Side-chain recognition between a minibinder and a Vibrio flavodoxin

The target was a flavodoxin from Vibrio, possibly a single domain of it: MTLPKIAETKNQWLYQQVDVEFPTKESIAGLEVYKKAVATRQYQTLTEAPQQDGRFTSDEIYLVDFHRLTVMFALLQSSMWQSESDQQMIVEFLTQIIYSSPCSLYLGFKQGEAVSAAIVTREEQTVLISDIAIKSDFDSVTKQDFVAGLCDKLDLKVDESHALVIEQ

The starting design was a minibinder of 66 residues: QISEKEREKMKKRFEKQYKKIKKELDSNISEEEKYFLKLELKVLIYYYYKKGFGEFIIDYIKKYLQ

Structure prediction before any mutation:
Amino acid sequence: MTLPKIAETKNQWLYQQVDVEFPTKESIAGLEVYKKAVATRQYQTLTEAPQQDGRFTSDEIYLVDFHRLTVMFALLQSSMWQSESDQQMIVEFLTQIIYSSPCSLYLGFKQGEAVSAAIVTREEQTVLISDIAIKSDFDSVTKQDFVAGLCDKLDLKVDESHALVIEQ
Amino acid sequence: QISEKEREKMKKRFEKQYKKIKKELDSNISEEEKYFLKLELKVLIYYYYKKGFGEFIIDYIKKYLQ
């Protein structure tokens, strides 16, 4: 599969998060766990905004801009892996993330609980919503619901000139 | 490329956030809550280090993350 250019941008941005003076062995291992998963990801390009049905509203979605939210993001993302070892390594990797362009992290909340997460990347006229995670025992919303809510929160323009790429 | 005044402001801000988390970590809480708070400290320390506020933070990295 050929990765969309914007997906390469997001992956390079993530990989750079552990390129630091004092990386832990666990964060390097987590990067490798992440790379294995991303090799199987698929992409869909939309030329019109997803239908909003109100299951996820903009006031339930938050930019990760505080260290506690980063921990919530990392823990939720880690639940998408099966083994406890992979989960621990993913947490070590994702807690290395520093907020910077072109990628932003988002969390969706229901009843005070973090239940969904994604990374939003902007490059030129394209937006990527990637690393979409829904809490596994939370069955009242789907990835599509969260994507629609994100599009509404960010007031994304989606048409033939402004592509929205979804990683699945 | 931050001023000395801004750097000192960030150091005081870090120390306030650190002390708050450390106080909670040292309290009577569950192991699950301790794990969350340890991750929170790690994220806080790396944030200040990577943003270039970092000379004072190197001691914290060596003390808490090695």
């Amino acid at each position: 599969m050929t990765l969309p250019k914007i997906a390469e941008t997001k992956n390079q941005w993530l990989y750079q998060q552990v390129d630091v003076e004092f990386p832990t062995k666990e964060s390097i291992a987590g990067l490798e766990v992440y790379k294995k998963a991303v090799a199987t990801r698929q992409y869909q390009t939309l030329t019109e905004a997803p239908q909003q049905d109100g299951r996820f509203t903009s006031d339930e979605i938050y930019l990760v801009d505080f260290h506690r939210l980063t921990v919530m993001f990392a823990l939720l993302q880690s639940s998408m892996w099966q083994s406890e070892s992979d989960q621990q390594m993913i947490v070590e990797f994702l807690t290395q993330i520093i907020y910077s362009s072109p990628c932003s992290l988002y969390l969706g909340f229901k009843q005070g609980e973090a239940v969904s997460a994604a990374i939003v990347t902007r490059e030129e006229q394209t937006v990527l919503i990637s690393d979409i995670a829904i809490k596994s025992d939370f069955d009242s919303v789907t990835k599509q619901d969260f994507v629609a809510g994100l599009c509404d929160k960010l007031d994304l323009k989606v048409d033939e000139s402004h592509a929205l790429v979804i990683e699945q | 490329q931050i001023s000395e005044k801004e750097r000192e402001k960030m150091k005081k801000r870090f120390e306030k956030q650190y002390k708050k988390i450390k106080k909670e970590l040292d309290s009577n809480i569950s192991e699950e809550e301790k794990y969350f708070l340890k991750l929170e400290l790690k994220v806080l320390i790396y944030y200040y280090y990577k943003k270039g506020f970092g000379e004072f933070i190197i001691d914290y990295i060596k003390k808490y993350l090695q």

The site on the target comprised helical residues (Gln17, His67, Arg68, Thr70, Val71, Met72, Leu75, Val91, Glu92, Thr95 and Gln96) and loop residues (Val20 to Thr24, Ile98 and Tyr99). The binder met it mainly through its second helix. All structures and effects described here came from computation, not from experiment. Each edit was made to the best design so far, called the baseline.

Phe36Ile produced weaker predicted binding. The binder's Phe36, in the second helix, had rested against the target's Arg68, Val71, Met72 and Leu75, whereas isoleucine only grazed Val71 and Leu75. Although the binder's Tyr47 gained contact with the target's His67, the smaller, branched side chain apparently could not cover a patch suited to a broad ring.

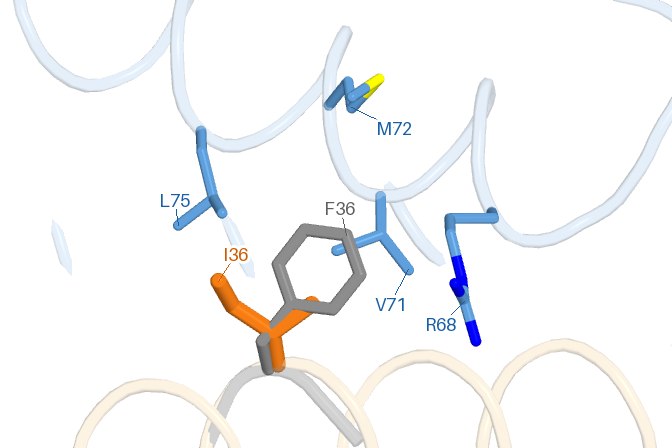
Phe36Ile beside the target's Arg68, Val71, Met72 and Leu75, with the old side chain gray, the new one orange and target residues blue. Only one of the repeated predictions is pictured each time, with dashes for its possible hydrogen bonds; some don't hold up in repeat predictions, and the text doesn't count them.

For Lys42Leu, predicted binding was weakened relative to the baseline. Lys42, on the same helix, had formed a salt bridge with the target's Glu92. Leucine has no charge to offer a carboxylate, and it merely brushed Glu92 and Thr95.

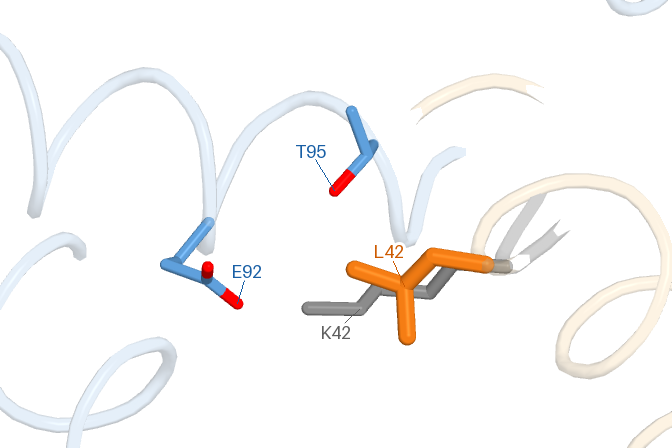
Lys42Leu with the target's Glu92 and Thr95.

Set against the baseline, the Lys42Ser variant was far inferior in modelled binding. The complex could not be placed with confidence, so there were no new contacts to read. Serine is polar but short and neutral, and presumably could not replace the bridge to the target's Glu92.

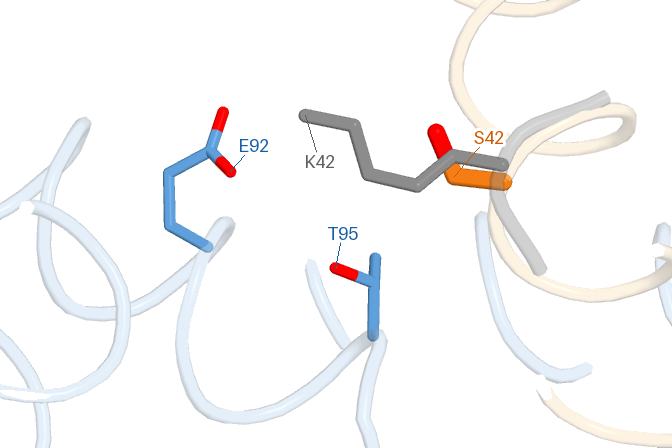
Lys42Ser laid onto the earlier design's pose, with the target's Glu92 and Thr95.

In a word, the prediction for Glu24Lys was neutral. The binder's Glu24, in the first helix, had formed a salt bridge with the target's Arg68, while lysine found no lasting partner. Since even charge reversal was tolerated, this bridge probably contributed little. The baseline kept glutamate.

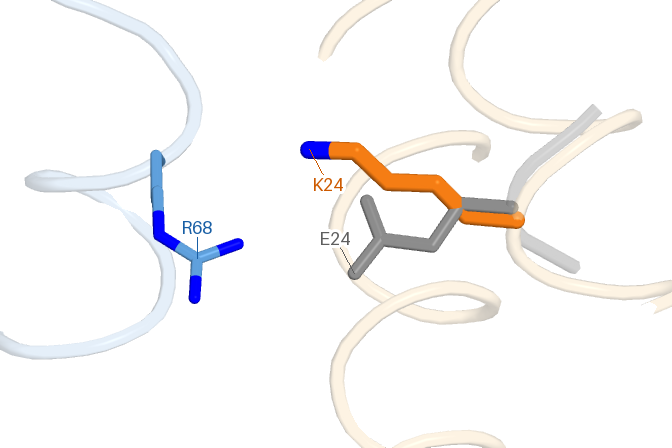
Glu24Lys with the target's Arg68.

When the binder carried Lys42Pro, its predicted affinity fell sharply. No reliable binding mode emerged. Proline removed the charge that paired with the target's Glu92 and, lacking a backbone amide hydrogen, may also have distorted the second helix.

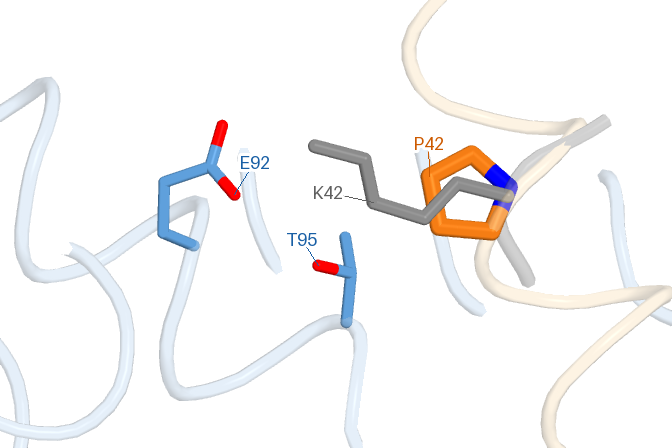
Lys42Pro superimposed on the earlier design's pose, with the target's Glu92 and Thr95.

Glu40Met yielded weaker computed binding. The binder's Glu40, in the second helix, had lain against the target's His67 and Arg68, with a hydrogen bond to the first and a salt bridge to the second. Methionine kept only the packing against Arg68, which suggested that the carboxylate mattered. Farther along, the binder's Lys50 lost its hydrogen bonds to the target backbone at Gln17 and Gln96, while its Tyr46 bonded to the Gln17 backbone and met Ile98.

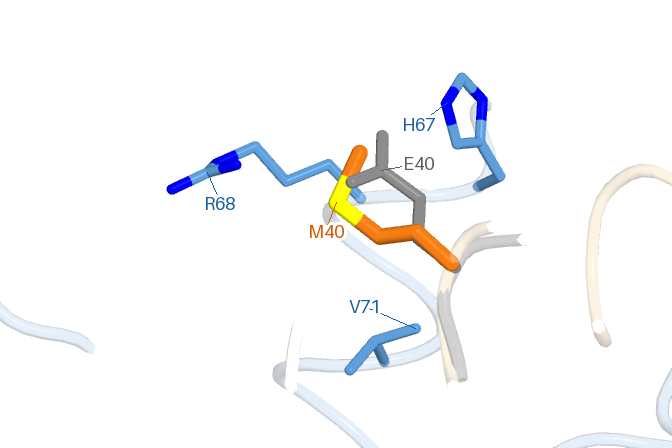
Glu40Met with the target's His67, Arg68 and Val71.

With Glu40Lys, predicted binding was greatly weakened. The binder's position on the target became uncertain. Lysine gave up the carboxylate and would also have brought a positive charge close to the target's Arg68, a plausible reason why it fared worse than neutral methionine.

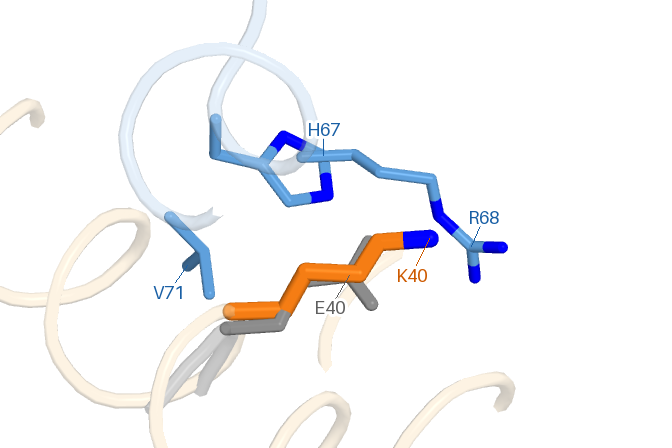
Glu40Lys laid onto the earlier design's pose, with the target's His67, Arg68 and Val71.

Compared with the baseline, the Lys42Gln variant proved far inferior in predicted binding. It gave no trustworthy pose. Glutamine is fairly long and can donate hydrogen bonds, so the result pointed to a need for positive charge opposite the target's Glu92. Why leucine had cost less than glutamine or serine was not evident from the contacts.

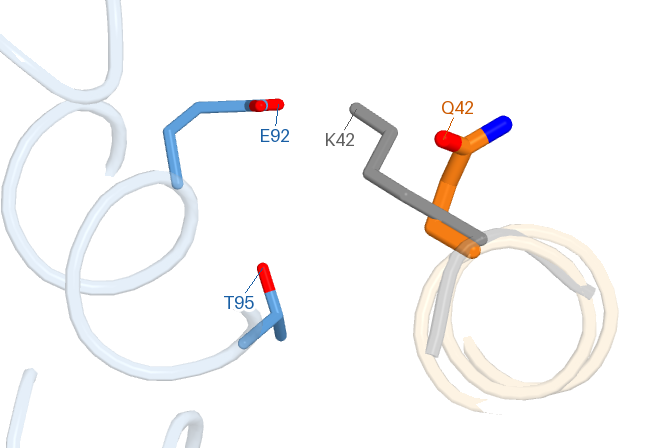
Lys42Gln placed on the earlier design's pose, with the target's Glu92 and Thr95.

The computed effect of Leu37Val could be summed up as neutral. Leu37, in the binder's second helix, had only skimmed the target's Arg68, and valine made no persistent contact. There seemed to have been little to lose, and the baseline was retained.

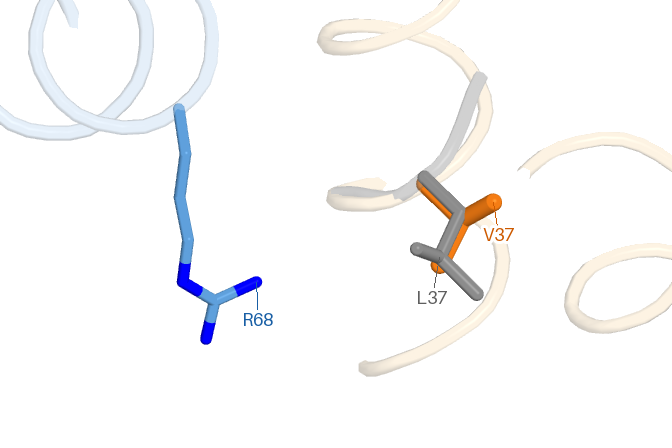
Leu37Val with the target's Arg68.

With Phe36Tyr in the binder, expected affinity dropped steeply. The complex could not be modelled with confidence. Tyrosine differs only by a hydroxyl, which may have been crowded or left without a partner on the largely nonpolar patch formed by the target's Val71, Met72 and Leu75. An aromatic ring alone was evidently not enough.

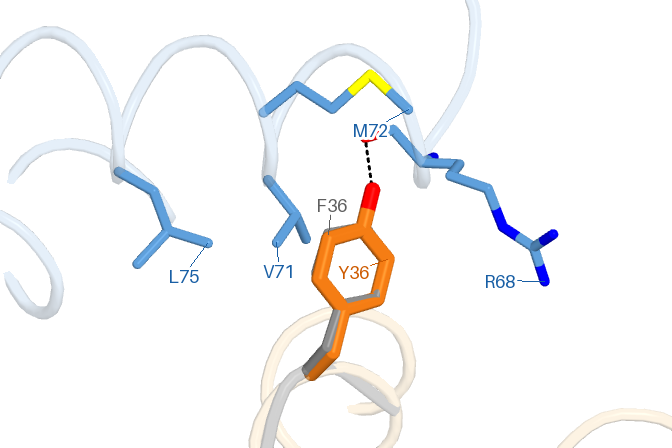
Phe36Tyr laid onto the earlier design's pose, with the target's Arg68, Val71, Met72 and Leu75.

Leu37Asp left predicted binding essentially unaltered. Aspartate might in principle have paired with the target's Arg68, but like leucine it made only glancing contact. Position 37 appeared too peripheral for its chemistry to matter much, and leucine stayed.

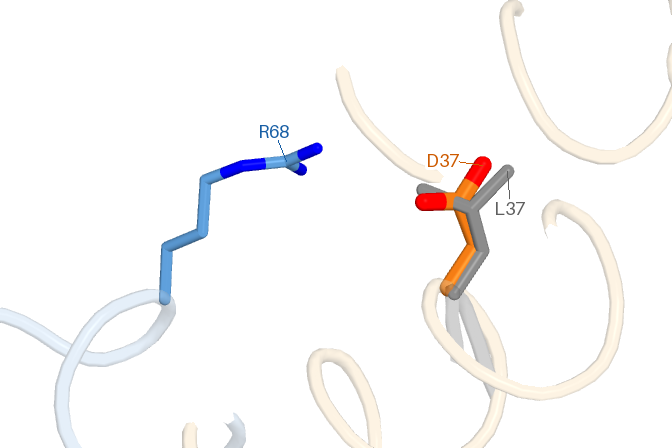
Leu37Asp with the target's Arg68.

For Val43Asn, modelled binding was weakened relative to the baseline. The binder's Val43, midway along the second helix, had nestled against the target's His67, Thr70 and Thr95. Asparagine still touched His67 and Thr70 and formed hydrogen bonds to His67 and the Thr95 backbone, while the binder's Tyr47 also reached His67. The new bonds probably did not repay the cost of stripping water from an amide where a nonpolar group had fitted.

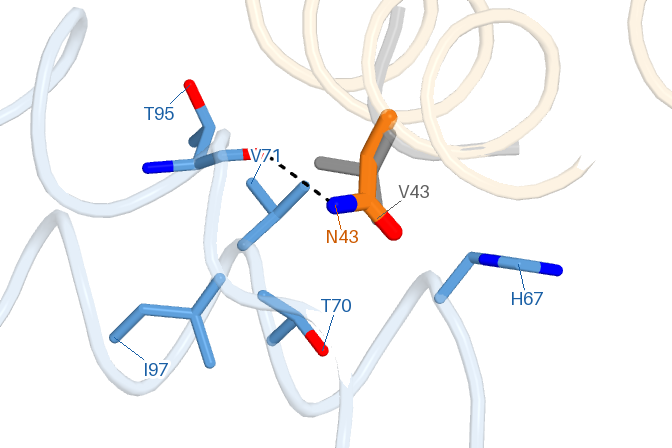
Val43Asn with the target's His67, Thr70, Val71, Thr95 and Ile97.

Set against the baseline, the Tyr46Arg variant was far superior in predicted binding. Tyr46, in the binder's second helix, had simply leaned on the target's Gln96. Arginine kept that contact and added a salt bridge to Glu92 and hydrogen bonds to the side chain and backbone of Thr95. Its long reach and charged, hydrogen-donating tip seemed well matched to this oxygen-rich surface. This design became the baseline.

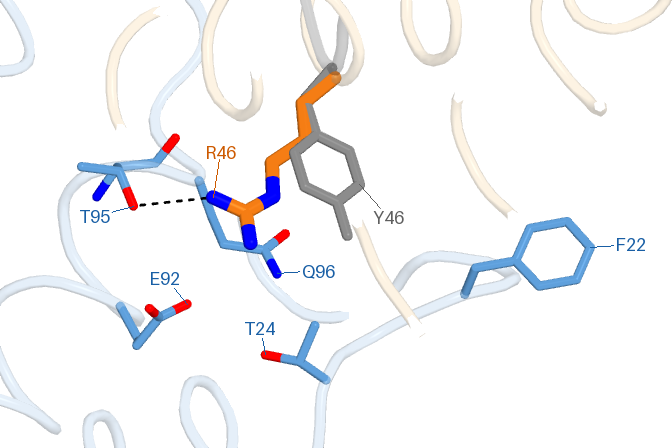
Tyr46Arg with the target's Phe22, Thr24, Glu92, Thr95 and Gln96.

In a word, the prediction for Leu65Phe was better. Leu65, in a loop at the binder's C-terminal end, had scarcely reached the target's Thr24, whereas the larger ring packed against it. The binder's Arg46 exchanged its hydrogen bonds to the target's Thr95 for one to the Phe22 backbone, and its Lys50 gained one to Gln17. The bridge from the binder's Glu24 to the target's Arg68 disappeared. The gain may have reflected both the added packing and this rearrangement. The edit was carried forward with Tyr46Arg.

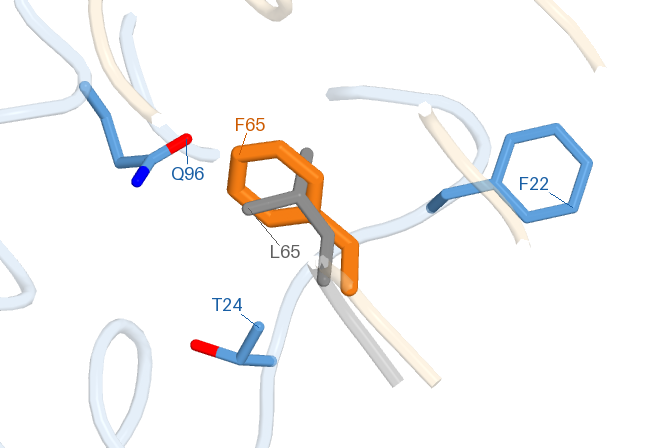
Leu65Phe with the target's Phe22, Thr24 and Gln96.

When the binder also carried Leu41Ile, its predicted affinity fell. Neither side chain at this second-helix position made steady contact with the target, so the effect was presumably indirect. The binder's Tyr47 lost the target's Ile98 and its Lys50 lost both hydrogen bonds to Gln17, although Arg46 gained packing against the target's Gln96. Branching close to the backbone may have shifted the helix within the binder's fold.

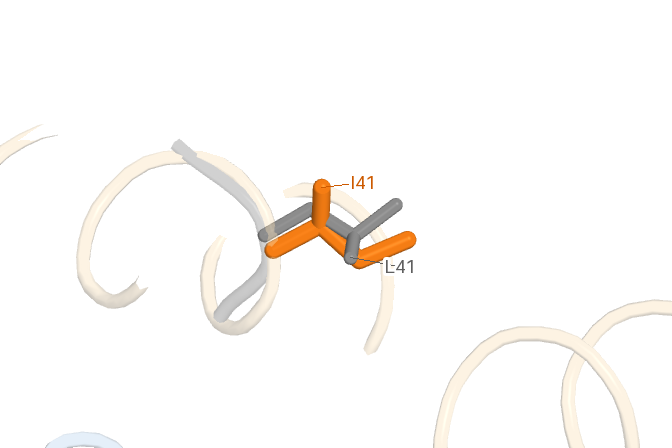
Leu41Ile, with no target residue close enough to be drawn.

Tyr49Ile produced much weaker predicted binding. In the baseline, Tyr49 of the second helix lay against the target's Phe22 and made a hydrogen bond to Glu21. Isoleucine, with neither ring nor hydroxyl, held no contact. The binder's Arg46 also lost its bond to the target's Phe22 backbone, though it gained packing on Gln96, and Lys50 lost bonds to the Gln17 side chain and Gln96 backbone. Tyrosine thus appeared to anchor this end of the interface.

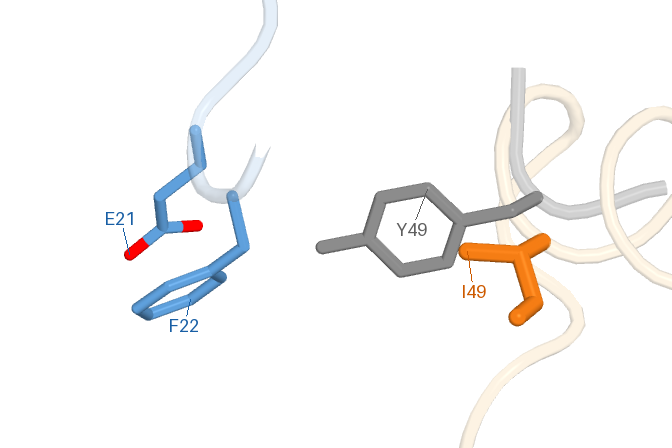
Tyr49Ile with the target's Glu21 and Phe22.

The best design overall was Tyr46Arg+Leu65Phe, which had a confidently modelled interface and was predicted to bind far better than the starting design: QISEKEREKMKKRFEKQYKKIKKELDSNISEEEKYFLKLELKVLIRYYYKKGFGEFIIDYIKKYFQ

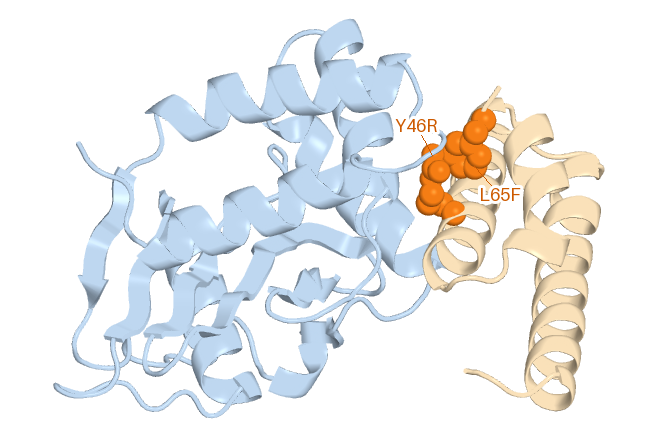
The whole final complex, with the target pale blue, the binder pale orange and the side chains that differ from the start as orange spheres.

The predictions favored a binder whose second helix matched each part of the site in turn. Phe36 suited the target's patch around Val71, Met72 and Leu75, and small, nonpolar Val43 suited the space by His67, Thr70 and Thr95. An acid at binder position 40 complemented the target's His67 and Arg68, and lysine at 42 complemented Glu92. Arginine was preferred at 46, although its partners varied between models and were finally the target's Gln96 and Phe22 backbone. Aromatic side chains served the target's loop, with Tyr49 on Glu21 and Phe22, and Phe65 on Thr24. The binder's Leu39, Leu44, Tyr47, Lys50, Ile58 and Ile61 also made contacts but were never varied.

The predictions disfavored shrinking or hydroxylating the ring at binder position 36, neutralizing the charges at 40 or 42, reversing the charge at 40, and placing an amide at 43. Isoleucine was also unfavorable at 49, and even at 41, away from the target. Positions 24 and 37 tolerated the edits tried, without predicted gain.